The target is the phenylacetic acid degradation protein PaaY, from Pseudomonadota.

Target sequence: MPLFEFNGMRPRVDPSAYVDPSAVVIGDVTIGARCYIGPHASLRGDFGAIVVEEGSNVQDGCVLHVGIGETCRLGVNSHIGHGAIVHGATLEPDTMIGMNAVVMDGATIGATTIVAACAFVKAGYDVPRGVLLAGMPGRVVRRLSDAEIDAKANGTRIYQQLAADCLRTIRPIDG

Starting binder sequence: NSDPAIAHRALYLNELILEVYVQAEPDDEDAKEVLEDAYEELQQLLEKASEKVKELIREFMEAYERLMRER

Computed backbone of the complex, before any changes:
């Protein structure tokens, strides 16, 4: 069972969200409707709170953590790619954090923005909406096109469907 | 049961396409090859999928085509 109480705080998970049995969800964590939490994801709400708003995905191997007394918030339809780390940050709706990217404490990612794979978003960075941020250290490299924003939305919608499919069909195989 | 596997593979390809596309310069021939290979695999998956999963793959293929028109 991937859900753990810590210091009297229990994760709150919407019944329509999928949380993989190999994920670890500890303490003050809220997971909204139709979310997908992938294999080996770690959501640790011990020092502070983690909020994953509806429609979001936290893919395999991701780490969400947060500093003392702070909140790490993933806005509606956040899309967190394989192995990404979101530490104490705020994501506005419809954002994407690319695989293996790192988003540091106090950063704010504006709505619809894509953080490219392997990018580093420094602490406190107020990233505008609708842009591509890339690199180490991360920089805004351009505005996103409508086609790019739509392509991200399509992918996020499919993870919402994947969550429903996993709830219906995933089961362990007996030996 | 190939339908869930087909859907999962298609989802992976759709993500790969977007992530490669946003990072690559228009003249990056290696990125172009990755994008073209992913699209060709989507076409192959389309042939194998049930009608529900075909609709999904068509959406991904249309998204790819829209992206490539902007190059």
């Amino acid at each position: 069972m991937p859900l753990f109480e810590f210091n009297g705080m229990r994760p709150r998970v919407d019944p329509s969200a999928y949380v993989d049995p190999s994920a670890v969800v500890i303490g003050d964590v809220t997971i909204g409707a139709r979310c997908y939490i992938g294999p080996h994801a770690s959501l640790r709400g011990d020092f502070g709170a983690i909020v994953v708003e509806e429609g979001s995905n936290v893919q395999d191997g991701c780490v969400l953590h947060v500093g003392i007394g702070e909140t790490c918030r993933l806005g509606v339809n956040s899309h967190i790619g394989h192995g990404a780390i979101v530490h104490g940050a705020t994501l506005e709706p419809d954002t994407m954090i690319g695989m293996n990217a790192v988003v540091m404490d106090g950063a704010t990612i504006g709505a619809t923005t894509i953080v490219a794979a392997c990018a580093f978003v420094k602490a406190g960075y107020d990233v505008p909406r609708g842009v591509l941020l890339a690199g180490m250290p991360g920089r805004v490299v351009r505005r996103l096109s409508d086609a790019e924003i739509d392509a991200k939305a399509n992918g996020t919608r499919i993870y919402q469907q994947l969550a429903a499919d996993c709830l219906r069909t995933i089961r362990p195989i007996d030996g | 049961n190939s339908d869930p596997a087909i859907a999962h593979r298609a989802l992976y390809l759709n993500e790969l396409i977007l992530e490669v596309y946003v990072q690559a310069e228009p003249d990056d021939e290696d990125a172009k090859e990755v994008l073209e290979d992913a699209y060709e695999e989507l076409q192959q998956l389309l042939e194998k999928a049930s009608e529900k999963v075909k609709e999904l793959i068509r959406e991904f293929m249309e998204a790819y085509e829209r992206l490539m028109r902007e190059r």

All structures here are computed, and each gain or loss in binding reflects a model's prediction for that variant's interface, not a measurement.

The first design makes Val22Arg + Glu70Pro in the starting binder, our initial template, and predicted binding is far weaker. Val22 had rested against the target's Leu132 and Glu148, with a backbone hydrogen bond to Arg142, while Glu70 had hydrogen-bonded to target Ser145. Now the model cannot place the binder with confidence. Arginine may be repelled by Arg142, and proline may disrupt the binder's third helix; either could be responsible. Neither is kept.

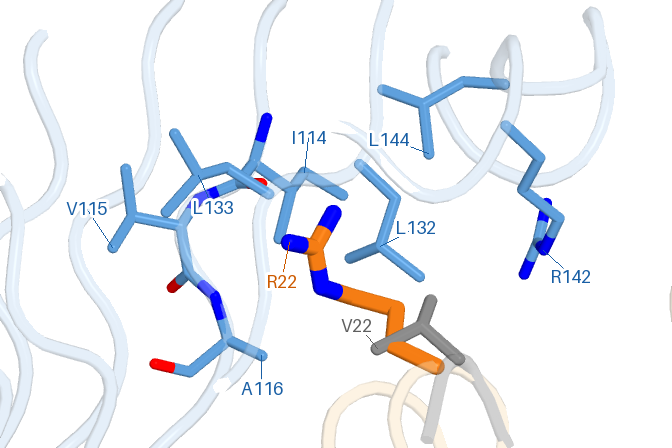
Val22Arg, laid onto the earlier design's pose near target Leu132 and Arg142, with the old side chain gray, the new one orange and target residues blue. These views use one predicted model apiece and draw its polar contacts as dashes; the text follows the consensus of the predictions, so the two can differ.

Pro4Val + Leu56Ala strengthens predicted binding and becomes the template. Val4, in the first helix, grazes target Thr169, where proline had no steady contact. Ala56, in the third, still meets target Ile158 as leucine did. The binder's Lys52 also gains a salt bridge to target Asp165. Perhaps the smaller side chain lets the helix settle closer, though the two changes cannot be separated.

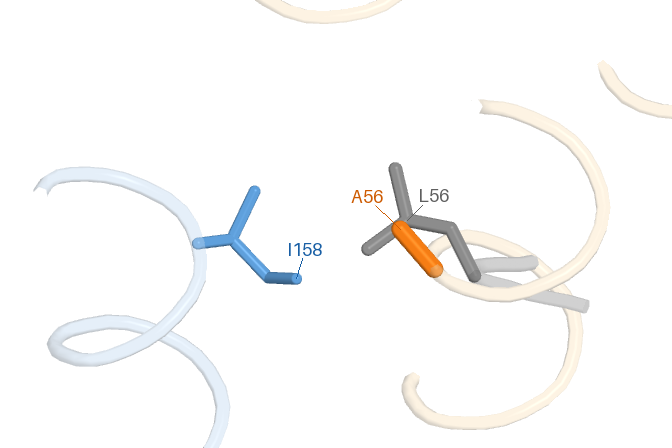
Leu56Ala beside target Ile158.

With Phe60His, predicted binding is weaker, so the template stands. Phe60, in the third helix, had packed against the target's Asn154 and Ile158, and the histidine variant has no reliable pose. A smaller, more polar ring is probably a poor partner for isoleucine's hydrocarbon side chain.

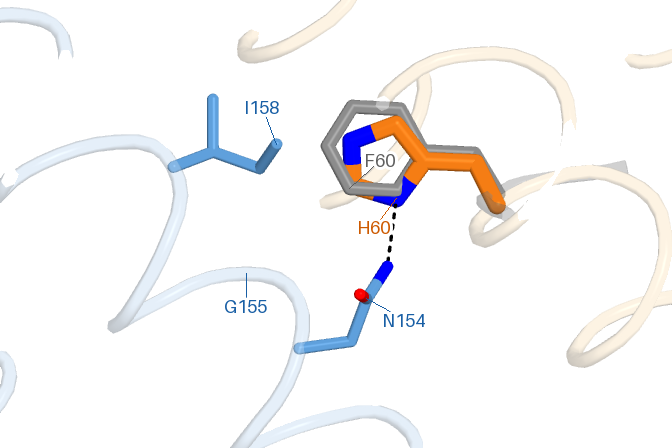
Phe60His with target Asn154, Gly155 and Ile158.

Phe60Trp also weakens predicted binding and is dropped. Again no trustworthy pose emerges to replace phenylalanine's packing on target Asn154 and Ile158. Tryptophan offers ample hydrophobic surface, so its bulk or shape is the likelier problem.

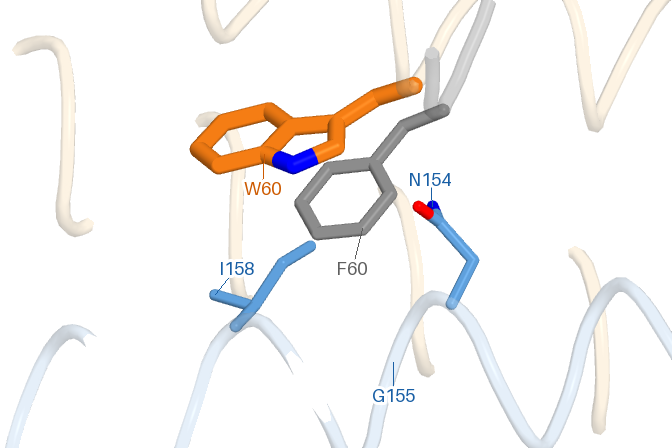
Phe60Trp with target Asn154, Gly155 and Ile158.

Next comes Glu15Gln + Phe60Tyr, which is predicted to bind more weakly and is set aside. In the first helix, Gln15 keeps glutamate's hydrogen bond to target Gln59 and adds one to His79, but loses the charge and the packing on Met96. Tyr60 holds target Ile158 but not Asn154, and the binder's Ala56 slips off Ile158. The cost could come from either change.

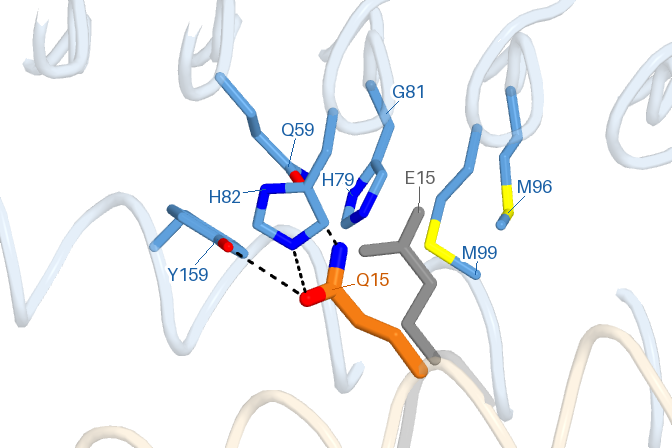
Glu15Gln among target Gln59, His79, Met96 and Tyr159.

Predicted binding falls with Glu19Trp, and the template is unchanged. Glu19, in the first helix, had lain against the target's Met96, Met99 and Ala117 and hydrogen-bonded to the backbone of Met99. With tryptophan the binder's placement is uncertain. These neighbors are nonpolar, but the large, rigid ring may not fit among them.

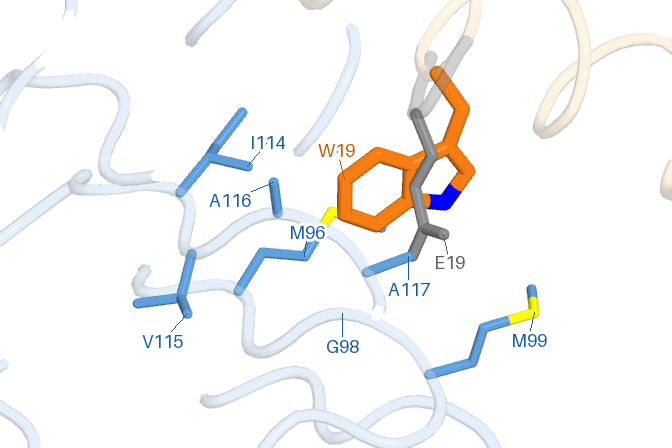
Glu19Trp near target Met96, Met99 and Ala117.

Tyr21Ser gives weaker predicted binding and is not kept. The first-helix tyrosine had packed against target Glu148, whereas serine makes no lasting contact. Packing gained elsewhere, including binder Leu18 on target Met96, does not compensate, which suggests that the ring's reach matters.

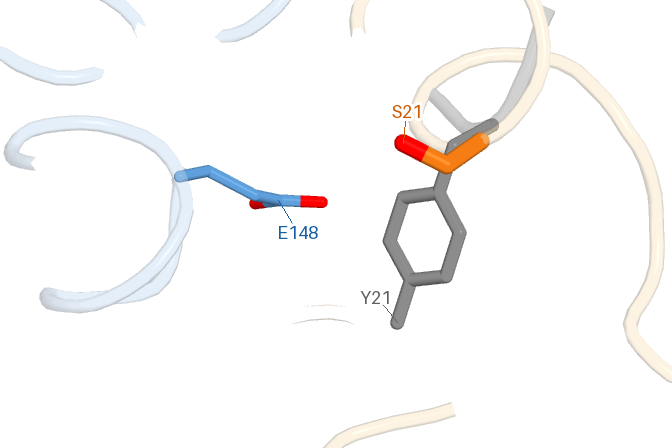
Tyr21Ser beside target Glu148.

For Glu19Arg the prediction is weaker binding, so glutamate stays. The model finds no dependable pose in place of the old contacts with target Met96, Met99 and Ala117. Like tryptophan, arginine may be too large here, and it brings a positive charge to a mostly nonpolar patch.

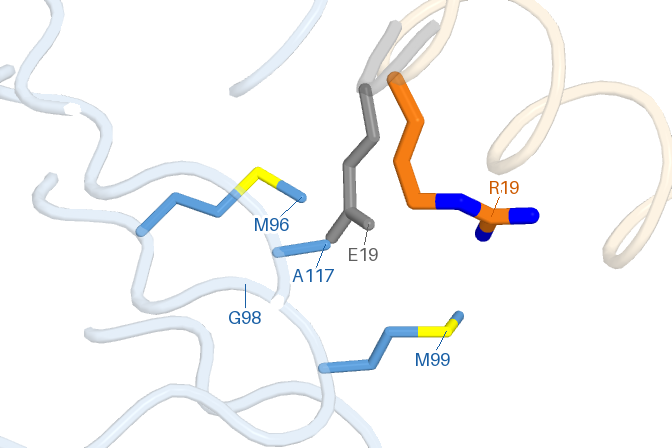
Glu19Arg near target Met96, Gly98, Met99 and Ala117.

Ala63Ser makes predicted binding stronger and is carried forward. This third-helix residue still packs on target Ala151, and its new hydroxyl hydrogen-bonds to target Asn154. The likely benefit is a polar contact added with very little bulk.

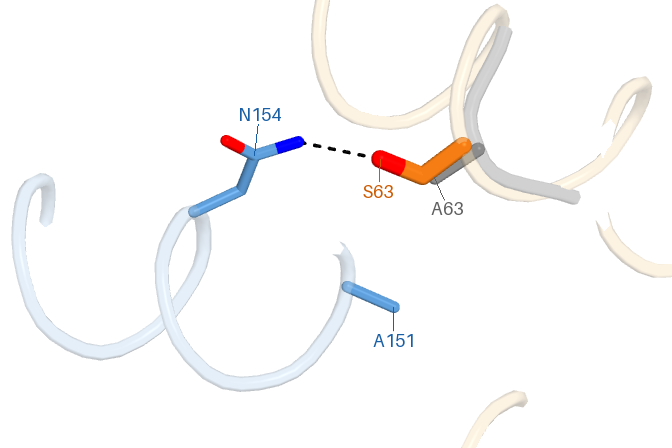
Ala63Ser with target Ala151 and Asn154.

Glu15Asp yields stronger predicted binding and gives the next template. Aspartate preserves the hydrogen bonds that glutamate makes in the template to target Gln59 and His79, and also packs on His79 and Met96. Nearby, the binder's His8 gains a hydrogen bond to target Tyr36, Leu11 reaches target Gly155, and Tyr12 reaches target Met99. Shortening the acid by one carbon may draw the first helix closer.

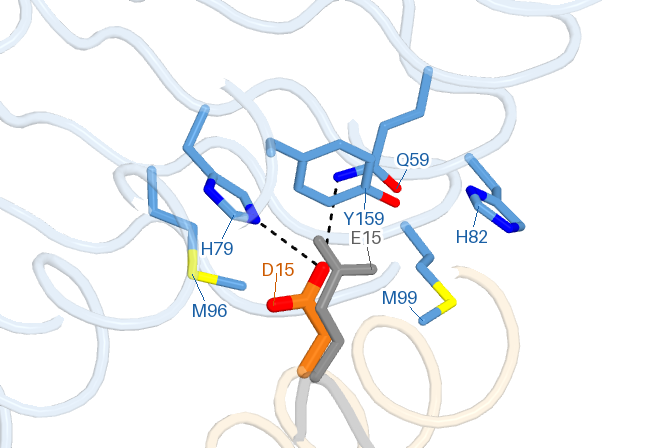
Glu15Asp among target Gln59, His79 and Met96.

Under Tyr21Gln + Ala56Lys, predicted binding drops sharply, and both changes are discarded. Tyr21 had leaned on target Glu148 and Ala56 on target Ile158; now no convincing pose remains. Losing the ring was already costly with serine, and a long, charged lysine may crowd Ile158, but the share of each is unknown.

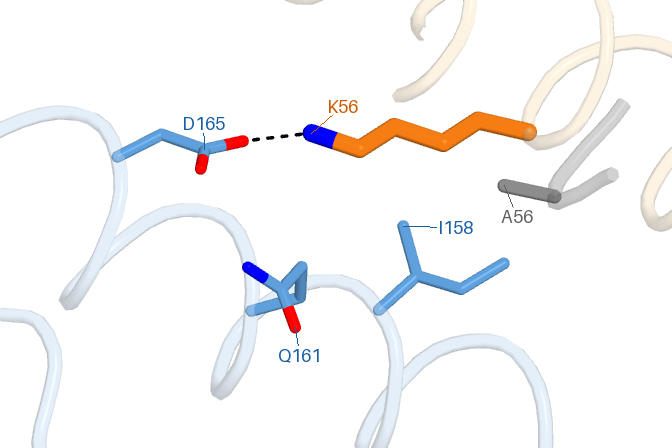
Ala56Lys near target Ile158, Gln161 and Asp165.

The design with Ala7Leu + Lys52Arg is predicted to bind more strongly and takes over as the template. In the first helix, alanine had only brushed target Leu162, while leucine packs against Ile158, Gln161 and Leu162. Arg52, in the third helix, repeats lysine's salt bridge to target Asp165 and remains near the like-charged Arg168. The added hydrophobic packing is the more visible explanation, although neither change is tested alone.

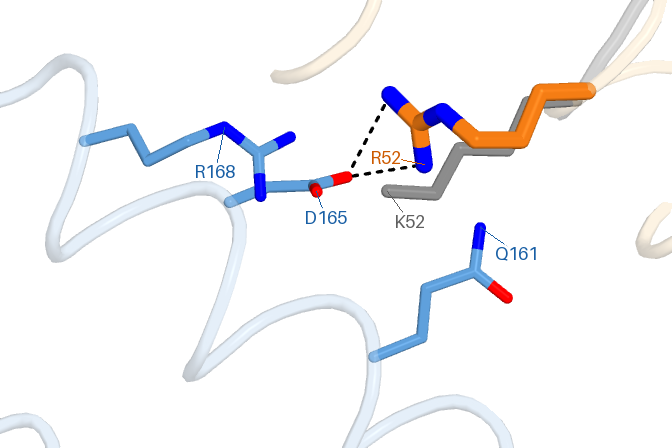
Lys52Arg with target Gln161, Asp165 and Arg168.

His8Arg + Glu19Leu raises predicted binding, and both changes are adopted. Arg8 keeps histidine's packing on target Leu162 while adding a salt bridge to Asp20 and a hydrogen bond to Tyr36. Leu19 lies against the target's Met96 and Met99, as glutamate did, and also Gly98. A medium-sized nonpolar residue plausibly suits this patch, where tryptophan and arginine fared poorly, but Arg8 could equally supply the gain. The binder's Ser63 loses its hydrogen bond to target Asn154, so that bond seems dispensable.

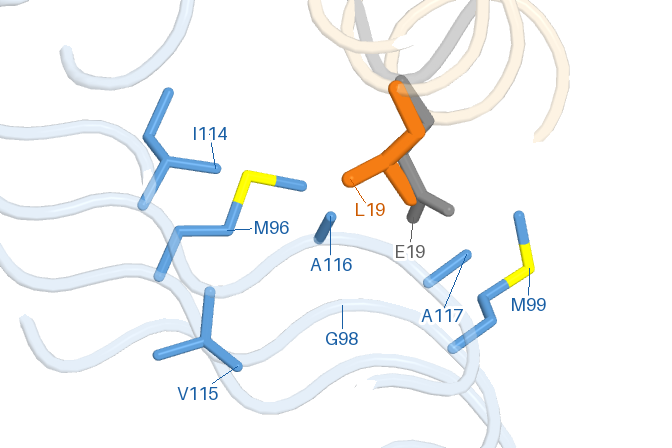
Glu19Leu among target Met96, Gly98 and Met99.

Leu11Ile + Asn14Ser leaves predicted binding much weaker and is rejected. Both sit in the first helix. Ile11 retains leucine's contacts with target Ile158, Tyr159 and Leu162 but loses Gly155, and Ser14, like asparagine, only skims the target. The binder's Arg8 loses its links to target Asp20 and Tyr36, and its Asp3 comes near the like-charged target Asp165. One or both changes may shift the helix.

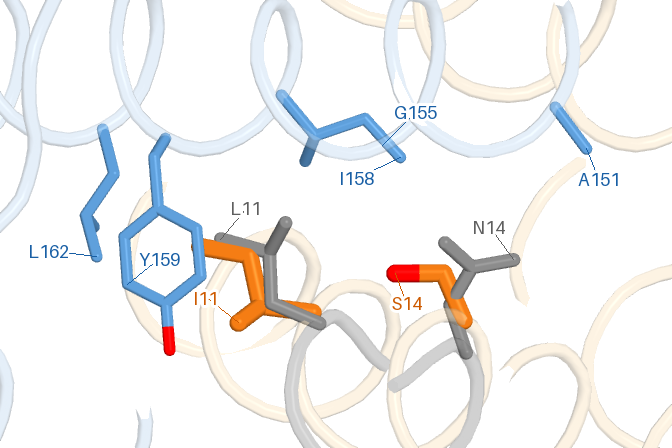
Leu11Ile and Asn14Ser with target Ala151, Gly155, Ile158, Tyr159 and Leu162.

With Leu18Ile, predicted binding is about the same, and the template keeps leucine. This first-helix position still packs on target Ala151 and Lys152 but gives up Ile114 and Glu148. Gains elsewhere, such as the return of binder Ser63's hydrogen bond to target Asn154, may offset that loss.

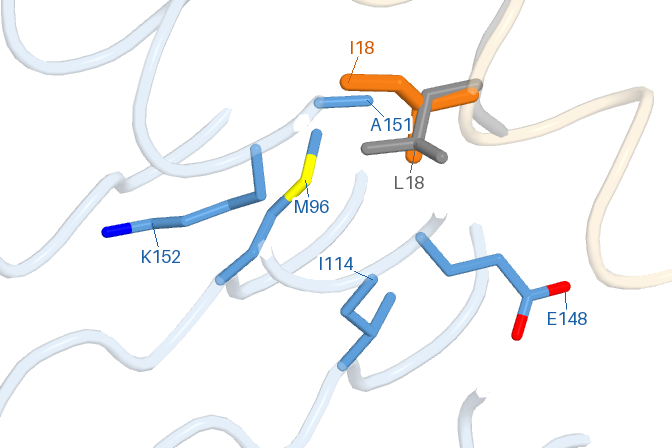
Leu18Ile among target Ile114, Glu148, Ala151 and Lys152.

Far weaker predicted binding follows Leu7Tyr + Phe60His, so neither is retained. Tyr7 touches target Ile158 and Asp165 but loses leucine's packing on Gln161 and Leu162. His60 keeps target Ile158 and loses Asn154. Histidine was already unfavorable alone, so tyrosine's own effect is uncertain.

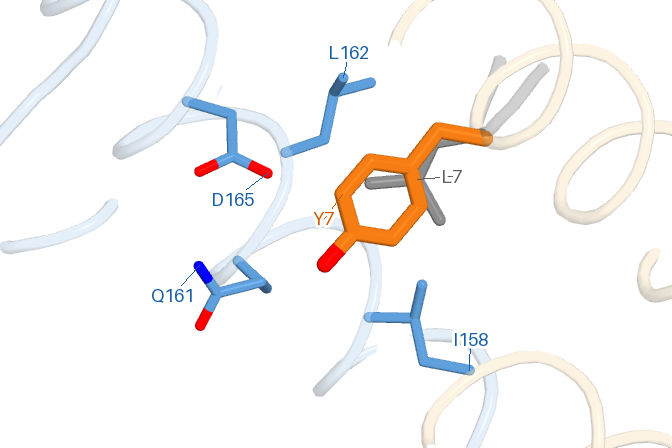
Leu7Tyr near target Ile158, Gln161, Leu162 and Asp165.

Gln23Ala makes little difference to predicted binding and is not adopted. The first-helix glutamine had packed on target Ala116 and hydrogen-bonded to the backbone of Ala117, whereas alanine has no stable contact. Binder Arg8 also loses its salt bridge to target Asp20. These contacts apparently add little, or something unseen compensates.

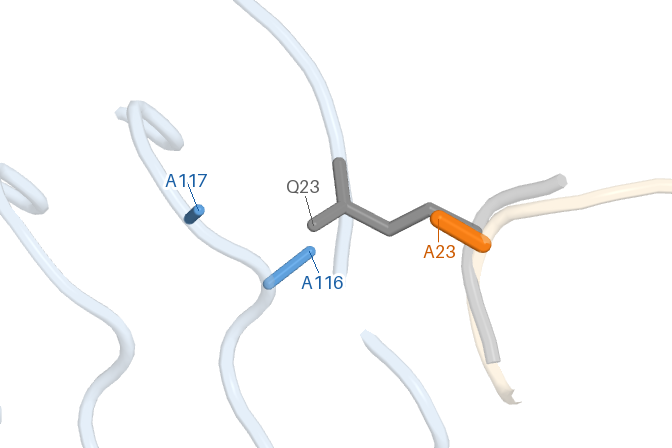
Gln23Ala beside target Ala116 and Ala117.

Leu16Met leaves predicted binding essentially level, and leucine stays. Either side chain only grazes target Met99 from the first helix, consistent with a position at the margin of the interface.

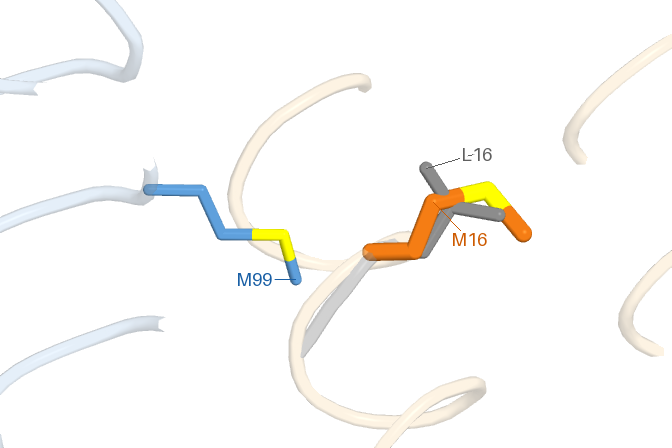
Leu16Met beside target Met99.

The best design overall is the template formed when His8Arg + Glu19Leu was adopted. It carries Pro4Val + Ala7Leu + His8Arg + Glu15Asp + Glu19Leu + Lys52Arg + Leu56Ala + Ala63Ser. Its predicted binding is far stronger than the starting binder's, and the model is confident in its interface.

Final binder sequence: NSDVAILRRALYLNDLILLVYVQAEPDDEDAKEVLEDAYEELQQLLEKASERVKEAIREFMESYERLMRER

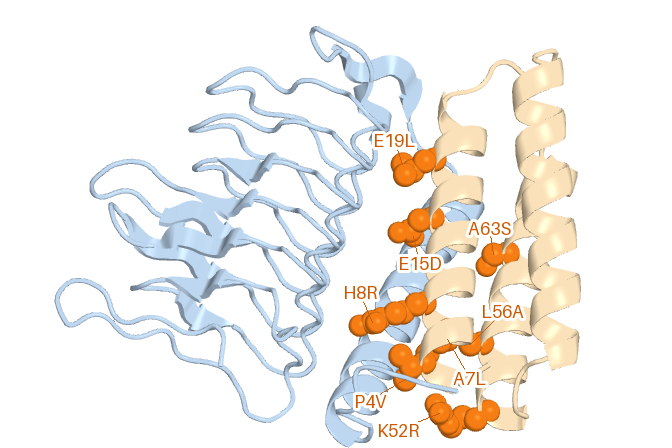
The whole final complex, with the target pale blue, the binder pale orange and side chains that differ from the start as orange spheres.

For this target, the predictions favor a binder whose first and third helices pack around the target helix bearing Ala151, Ile158 and Leu162. On the binder, that means leucine at 7 and 11, phenylalanine at 60, and small residues at 56 and 63, here alanine and serine. Farther along the first helix, they favor a short acid at 15 for target Gln59 and His79, a medium nonpolar residue at 19 for target Met96 and Met99, and tyrosine at 21 for target Glu148, with valine retained at 22. Binder arginines at 8 and 52 pair with target Asp20 and Asp165. The support is most direct for binder positions 15, 21, 60 and 63, where changes were tested alone, while 16, 18 and 23 tolerate the substitutions tried.

The predictions disfavor tryptophan or arginine at binder position 19, histidine or tryptophan at 60, and serine at 21. Arg22, Pro70, Gln21, Lys56, Ile11, Ser14, Tyr7, Gln15 and Tyr60 also call for caution in the binder, though each appears only as part of a pair that weakens predicted binding.